Interviewer: What is the target?

Designer: An anti-sigma factor antagonist from Acidobacteriota, possibly just one domain of it. The site spans helices around residues 56–63 and 84–94, with neighbouring loops.

Interviewer: The target sequence is: MKCVVEQHEGFTIVRIEGRIDIGDGDIKLRHGVREAALFDCPGIILDFTKVTYMDSSGIGELVSIYSELQKSGKNMCLAHLNAKIYDLMTLTQLIAVLPVFDSVEDAMMTMIKAA

The starting binder, a nanobody, is: QVQLQESGGGLVQPGGSLRLSCAASGRILSIDIMSWFRQAPGKEREFVAVAIKAGGLTFYADSVQGRFTVSRDDAKNTVYLQMNSLKPEDTAVYYCAIGAIVGPDDWEIYWGQGTQVTVSS

Here is the predicted structure of the unmutated complex.
Amino acid sequence: MKCVVEQHEGFTIVRIEGRIDIGDGDIKLRHGVREAALFDCPGIILDFTKVTYMDSSGIGELVSIYSELQKSGKNMCLAHLNAKIYDLMTLTQLIAVLPVFDSVEDAMMTMIKAA
Amino acid sequence: QVQLQESGGGLVQPGGSLRLSCAASGRILSIDIMSWFRQAPGKEREFVAVAIKAGGLTFYADSVQGRFTVSRDDAKNTVYLQMNSLKPEDTAVYYCAIGAIVGPDDWEIYWGQGTQVTVSS
């Protein structure tokens, strides 16, 4: 699993590649988002385009990261979920809490309007 | 095969309390997510609460926040829902649902059959 942190037009994007699973992917996701949070930006976009698998342990990490960012005044959203991951978000009802977009571009457009 | 059994439902007066239980049995490697949903007559099923194994995190629907508490006993593969200050609006069939790892790189969602909760004089 790999996280690449990029800044684009005032937004911080965490591009995730591979598996968000217990013991490796969850730890690397947490570190990647914490690295992204060091930038002075209105919010962080998690790009799921190259995510191949996420299990229920990954959900726990997403909830923990989201709560941490909210306390620091930063927003977090998800972009480009596959169908299996979307189902997992539905089971936990995180789809109603975490903003989810079809693309990184849609996420940026929405966050600009909300600013 | 994994099976869920809910229990603890019943009839209770407004302001009363109930504790629901959901025990999972079968071939399970790990239960990472344990959730409660409910469905009132003529309405869509709605989320109530979730207990996530990682970090011991819990999350609640706004309508039950502060009144309901979800907890889990991983040694018994059981999730509980303590429901306090019950209102007639809480009347529904309550379902548990779990996200469980059942094999290498394999997880599945399982649903219970439901237990009725009725809040009425």
């Amino acid at each position: 699993m790999k996280c690449v942190v990029e800044q684009h037009e005032g937004f911080t994007i965490v591009r995730i590649e591979g598996r968000i699973d217990i013991g490796d992917g969850d730890i690397k996701l947490r570190h990647g988002v914490r690295e992204a949070a060091l930038f002075d930006c209105p919010g962080i976009i998690l790009d799921f385009t190259k995510v191949t698998y996420m299990d229920s342990s990954g959900i726990g990490e997403l909830v923990s990261i989201y709560s941490e960012l909210q306390k620091s005044g930063k927003n977090m959203c998800l972009a480009h979920l596959n169908a299996k991951i979307y189902d997992l978000m539905t089971l936990t009802q995180l789809i109603a809490v975490l903003p989810v977009f079809d693309s990184v571009e849609d996420a940026m457009m929405t966050m600009i309007k909300a600013a | 095969q994994v099976q869920l059994q809910e229990s603890g439902g019943g009839l209770v007066q407004p302001g009363g309390s109930l504790r629901l239980s959901c025990a999972a049995s079968g071939r399970i490697l790990s239960i990472d997510i344990m959730s409660w949903f409910r469905q009132a007559p003529g309405k869509e099923r709605e989320f109530v609460a979730v207990a996530i194994k990682a970090g011991g995190l819990t999350f609640y629907a706004d309508s039950v926040q502060g009144r309901f508490t979800v907890s889990r006993d991983d040694a018994k593969n059981t999730v509980y829902l303590q429901m306090n200050s019950l209102k007639p609006e809480d009347t529904a069939v309550y379902y548990c649902a779990i996200g469980a790892i059942v094999g290498p790189d394999d997880w599945e969602i399982y649903w219970g059959q439901g237990t009725q909760v009725t809040v009425s004089s």

How do we read the trials?

Designer: Structures and outcomes alike come from computation, with no assay behind them. Each trial changes the parent sequence, the best binder so far, and is compared with it. Numbering is sequential along each chain, not by an antibody scheme.

Interviewer: Imagine Asp32Asn, in CDR1. How would affinity compare?

Designer: It is predicted to be lower. Asp32 hydrogen-bonds to the target's Ser56. Asparagine has a similar shape but no charge, which may matter here, though the variant cannot be placed reliably enough to tell.

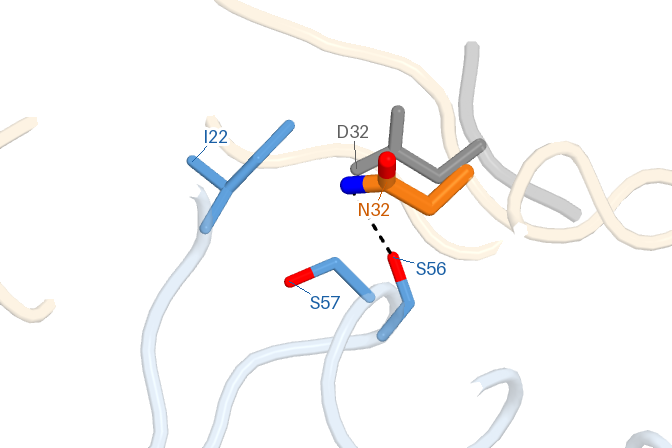
Asp32Asn near target Ile22, Ser56 and Ser57, with the old side chain gray, the new one orange and target residues blue. Throughout, dashed lines are the polar contacts of just the one model drawn; the text counts only contacts that most of the models share.

Interviewer: Would skipping Trp107Asp, in CDR3, mean missing a better binder?

Designer: No, predicted binding declines. Trp107 lies against the target's Tyr53, Asp55, Lys84 and Leu88 and hydrogen-bonds to the backbone of its Met54. The variant's position is uncertain, but a small acid probably cannot replace that broad ring.

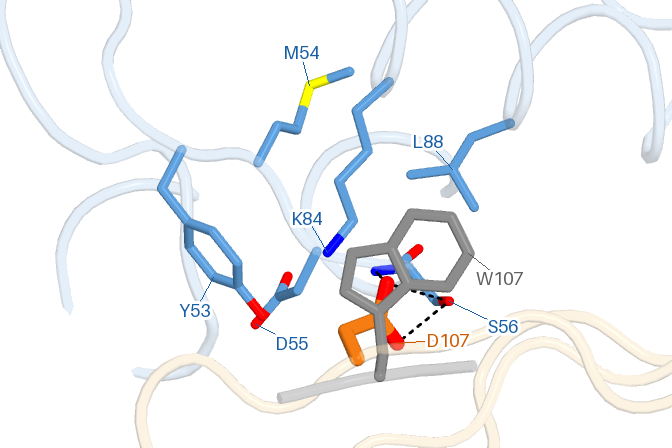
Trp107Asp near target Tyr53, Met54, Asp55, Lys84 and Leu88.

Interviewer: If I introduce Ile33Met, Ser35Leu and Ile109Thr, does binding go down?

Designer: Yes, the predicted binding drops. In the parent sequence, Ile33 touches the target's Ile59 and Thr92, while Ile109 rests on its Leu91 and Ser35 grazes it. No dependable arrangement emerges for the variant, and no single substitution can be blamed.

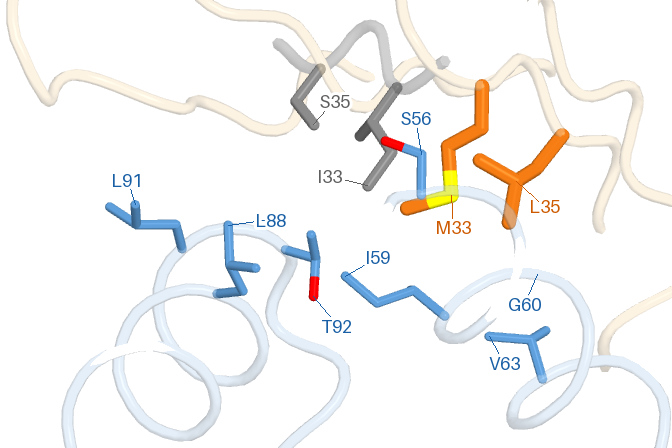
Ile33Met and Ser35Leu near target Ile59, Leu88, Leu91 and Thr92.

Interviewer: Is Ser35Lys, in CDR1, bad news for binding?

Designer: It is neutral news in the predictions. Where serine hardly reaches the target's Leu91, lysine lies against it and hydrogen-bonds to target Gln93. Binder Glu108 also gains a salt bridge to target Lys84. The contacts don't explain why nothing improves, and Ser35 stays.

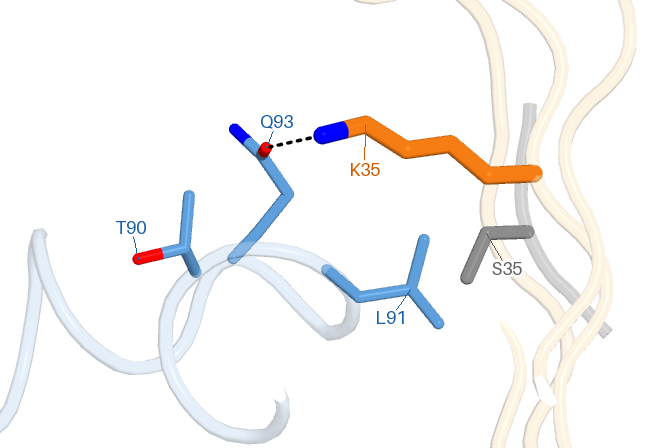
Ser35Lys near target Thr90, Leu91 and Gln93.

Interviewer: Pick a word for Ile33Ser, Ser35Ile and Val50Asn together: stronger or weaker?

Designer: Much weaker, as modelled, with no trustworthy placement. Ile33 and Val50 offer nonpolar surface near the target's Thr92, and both turn polar. That could be the cost, but the larger residue at 35 could also contribute.

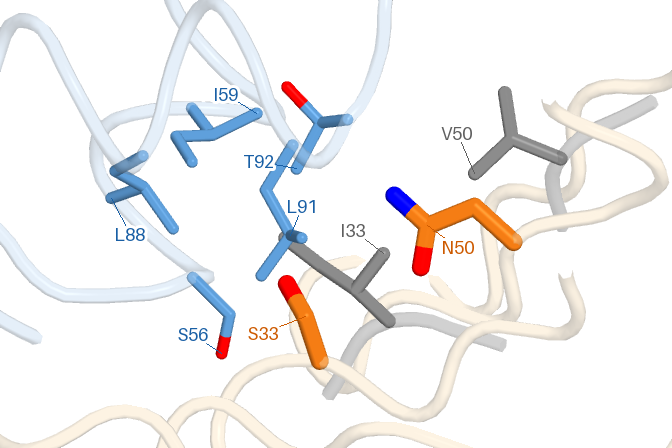
Ile33Ser and Val50Asn near target Ile59, Leu88, Leu91 and Thr92.

Interviewer: Is Val50Gly, in CDR2, harmful or helpful to the complex?

Designer: It is predicted to help. Valine only brushes the target's Thr92, and glycine makes no lasting contact. Elsewhere, binder Asp32 gains a hydrogen bond to the backbone of target Ser56, despite nearing the like-charged Asp55, and binder Trp107's backbone bonds to target Lys84. Perhaps the extra room lets the binder settle differently. Gly50 joins the parent sequence.

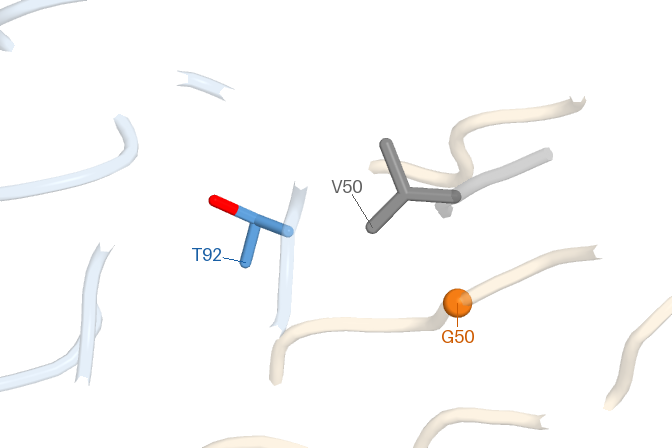
Val50Gly near target Thr92.

Interviewer: How would affinity compare with Gly50Val, Phe59Trp and Trp107Phe?

Designer: Predicted affinity is higher, and all three carry forward. The restored Val50 now sits against the target's Thr92. In CDR2, Phe59 touches target Val63 and Thr92, whereas tryptophan touches Thr92 and Leu94 and hydrogen-bonds to the Thr92 backbone, which phenylalanine's ring cannot do. Phe107 keeps aromatic contact with target Tyr53 and Leu88, and the backbone bond to Lys84. The new hydrogen bond is a plausible contributor, but no substitution is isolated.

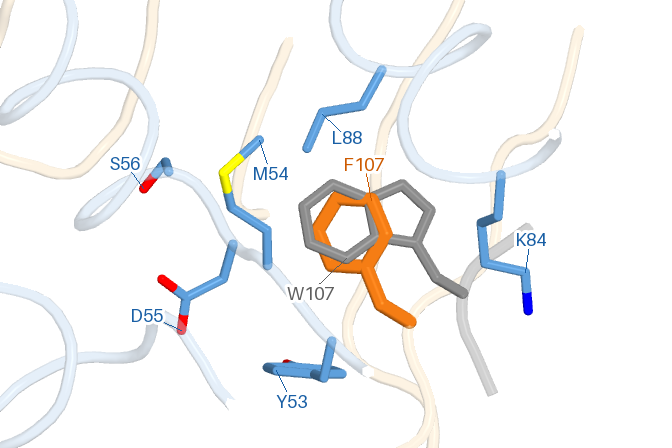
Trp107Phe near target Tyr53, Asp55, Lys84 and Leu88.

Interviewer: On this parent sequence, would skipping Asp32Asn mean missing a better binder?

Designer: No, predicted binding declines sharply. Asparagine removes the like-charge pairing with the target's Asp55 and keeps a hydrogen bond to Ser56, but loses the bond to that serine's backbone. Binder Ser35, Val50 and Ile52 lose contacts too. Target Ser56 begins a helix, where exposed backbone NH groups often welcome a carboxylate, so I infer that aspartate's fit outweighs the repulsion.

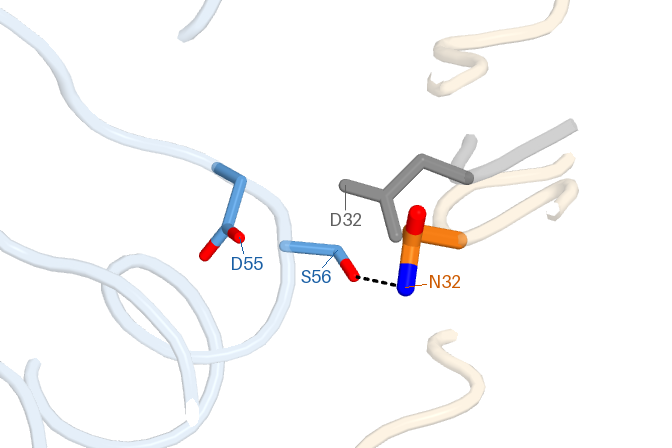
Asp32Asn near target Asp55 and Ser56.

Interviewer: If I introduce Ile52Phe, Gly99Ser and Glu108Met, does binding go down?

Designer: No, it holds steady in the predictions. In CDR2, Phe52 extends isoleucine's contact with the target's Ser56 to Ile59 and Thr92. In CDR3, Ser99 remains marginal, like the glycine, while Met108 gives up the salt bridge to target Lys84 and binder Asp106 takes it over. Gains and losses may cancel. None is kept.

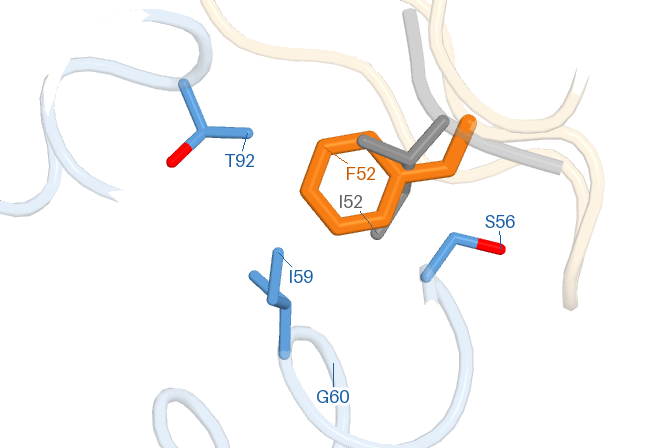
Ile52Phe near target Ser56, Ile59, Gly60 and Thr92.

Interviewer: Is Asp32Tyr bad news for binding?

Designer: Yes, modelled binding suffers. Tyrosine only skims the target's Ser56, losing aspartate's hydrogen bonds, and binder Ala54 loses its hold on that serine too. Binder Ile101 reaches target Tyr53 and Lys84, but that apparently cannot make up for the lost polar anchor.

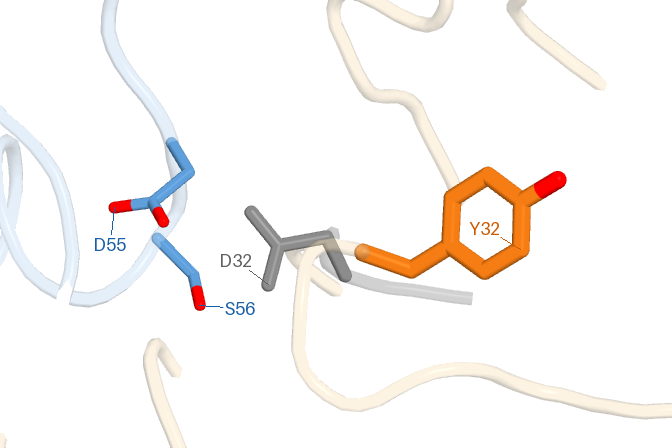
Asp32Tyr near target Asp55 and Ser56.

Interviewer: Stronger or weaker with Lys53Tyr, Ile98Arg and Asp106Gln?

Designer: Far weaker, by prediction. Binder Lys53 and Ile98 lightly touch the target's Ser56 and Leu91, respectively, and their replacements make no stable contact. Gln106 just reaches target Tyr53, where aspartate had no regular partner. Yet the unchanged Asp32 loses its grip on target Ser56. These peripheral positions may help shape the binding loops, though which matters is unresolved.

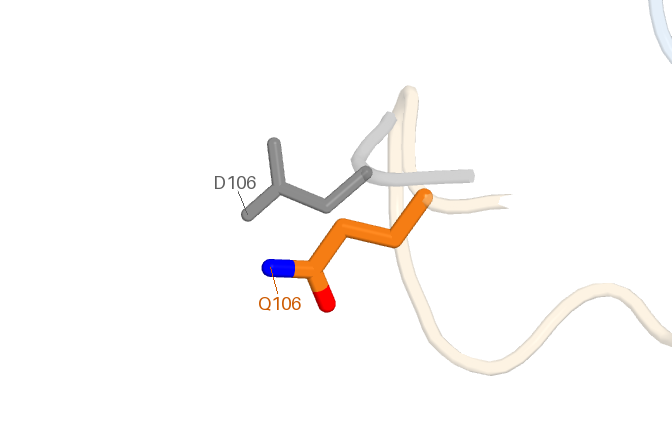
Asp106Gln, with no target residue close enough to be drawn.

Interviewer: Is Ile52Leu harmful or helpful?

Designer: Helpful, the predictions say. Leucine keeps isoleucine's contact with the target's Ser56 and adds Ile59. The two are equal in size, but leucine branches farther from the backbone, which probably lets it meet that nonpolar side chain. Phe52 also reaches target Ile59, but its companion substitutions obscure its effect. Leu52 enters the parent sequence.

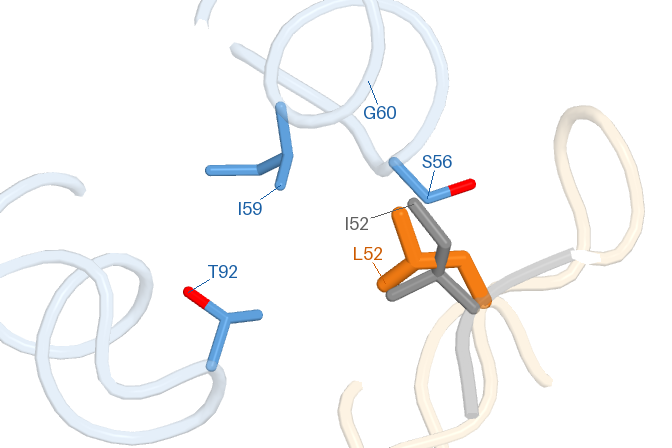
Ile52Leu near target Ser56, Ile59, Gly60 and Thr92.

Interviewer: Imagine a version differing only by Ile33Trp. How would affinity compare?

Designer: It is computed to be much lower. Ile33 sits among the target's Ser56, Leu88, Leu91 and Thr92. Tryptophan keeps all but Ser56, yet other contacts go: binder Ser35 with target Leu91, Glu108 with Lys84, and Ile109 with Asp87. The ring is probably too bulky for this central spot and displaces its neighbours.

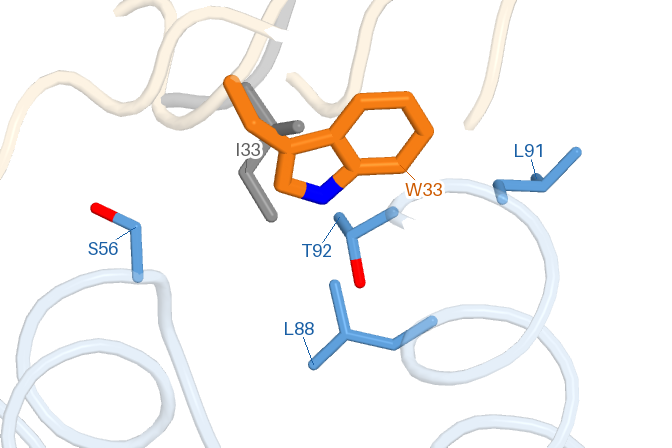
Ile33Trp near target Ser56, Leu88, Leu91 and Thr92.

Interviewer: Would leaving out Asp32Gly mean missing a better binder?

Designer: No, expected binding declines. Glycine has no side chain to make aspartate's hydrogen bonds with the target's Ser56, and binder Leu52 and Ala54 also come away from it. With asparagine, tyrosine and glycine all faring worse, the short carboxylate itself seems to matter.

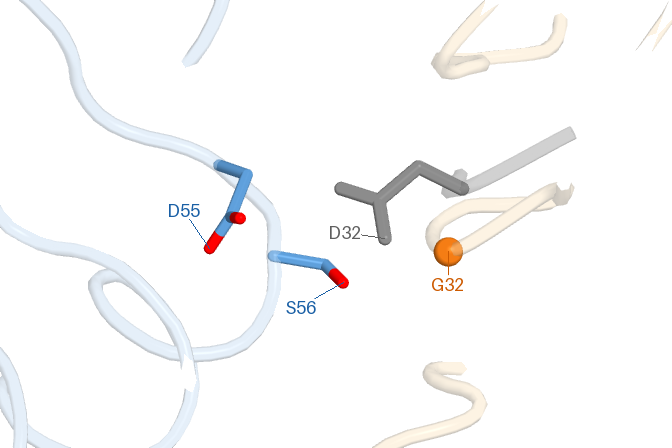
Asp32Gly near target Asp55 and Ser56.

Interviewer: If I introduce Ala54Gly, Trp59Phe and Phe107Asp, does binding go down?

Designer: Yes, predicted binding drops steeply, and the variant has no reliable placement. In the parent sequence, Ala54 nestles against the target's Ser56 and Ser57, Trp59 bonds to its Thr92 backbone, and Phe107 covers its Leu88. The substitutions remove a methyl group, a hydrogen-bond donor and an aromatic ring. Aspartate at 107 fares poorly alone in an earlier trial, making it a suspect, though blame may be shared.

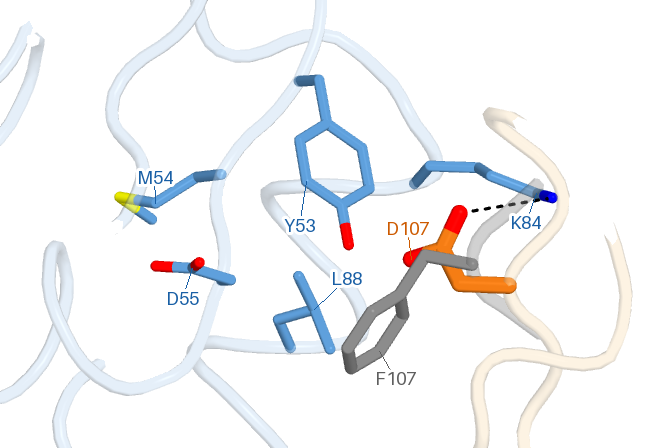
Phe107Asp near target Tyr53, Asp55, Lys84 and Leu88.

Interviewer: Are Val50Pro, Asp105Tyr and Ile109Arg together bad news?

Designer: Yes, predicted binding suffers badly. Pro50 loses valine's contact with the target's Thr92. In CDR3, Tyr105 trades a salt bridge with target Arg19 for a hydrogen bond and surface contact, while Arg109 still touches target Leu91 and gains a salt bridge to Asp87. Since glycine at 50 does well without touching Thr92, that loss alone seems insufficient. Proline might distort the strand, or the Arg19 bridge might matter.

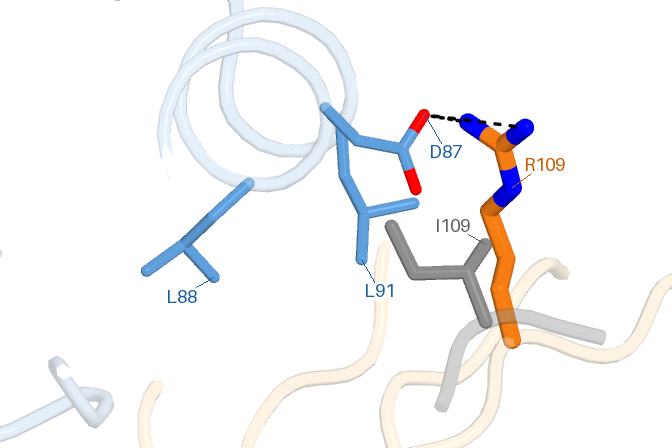
Ile109Arg near target Asp87, Leu88 and Leu91.

Interviewer: Stronger or weaker with Ile33Met alone?

Designer: Neither, the two are predicted to be about equal. Methionine keeps contact with the target's Ser56, Leu88 and Leu91 and loses Thr92, which binder Phe47 picks up. A flexible nonpolar chain apparently fits where tryptophan's rigid bulk does not. Ile33 stays.

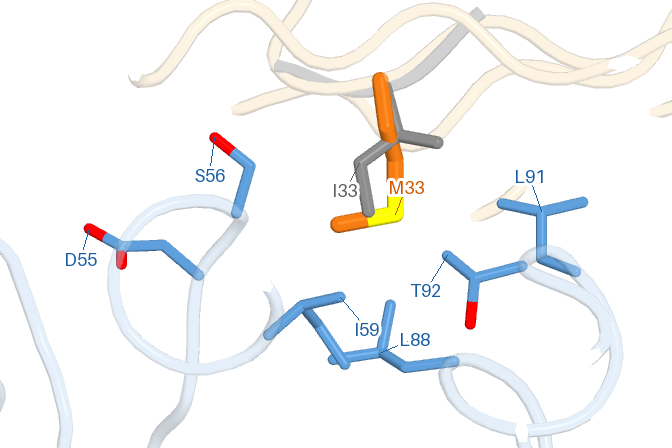
Ile33Met near target Ser56, Ile59, Leu88, Leu91 and Thr92.

Interviewer: Which design is best overall?

Designer: The one carrying Ile52Leu, Phe59Trp and Trp107Phe, with position 50 back at valine. It is predicted to bind far better than the start, with moderate confidence in the modelled interface.

Its sequence is: QVQLQESGGGLVQPGGSLRLSCAASGRILSIDIMSWFRQAPGKEREFVAVALKAGGLTWYADSVQGRFTVSRDDAKNTVYLQMNSLKPEDTAVYYCAIGAIVGPDDFEIYWGQGTQVTVSS

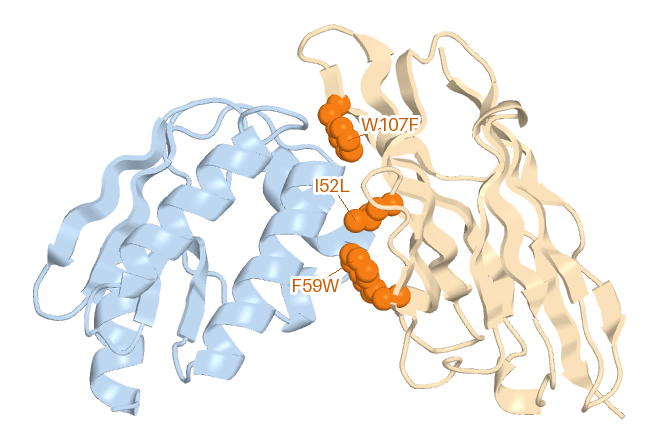
The whole final complex, with the target pale blue, the binder pale orange and side chains that differ from the start as orange spheres.

Interviewer: What does this target want from a binder?

Designer: The predictions favor a polar anchor beside a nonpolar patch. The anchor is binder Asp32, hydrogen-bonded to the target's Ser56, with binder Ala54 alongside. For the patch, they favor a medium nonpolar residue at binder position 33, isoleucine or methionine, against target Leu88 and Leu91, and leucine at 52 reaching target Ile59. Aromatic rings flank these: Trp59 at target Thr92 and Leu94, and Phe107 at target Leu88, although those two are only introduced together. At the edges, binder Asp105 and Glu108 pair with target Arg19 and Lys84, but neither bridge is tested alone.

They argue against replacing Asp32, crowding position 33 with tryptophan, or putting an acid at 107. Extra contacts alone, as with Lys35, do not ensure stronger predicted binding.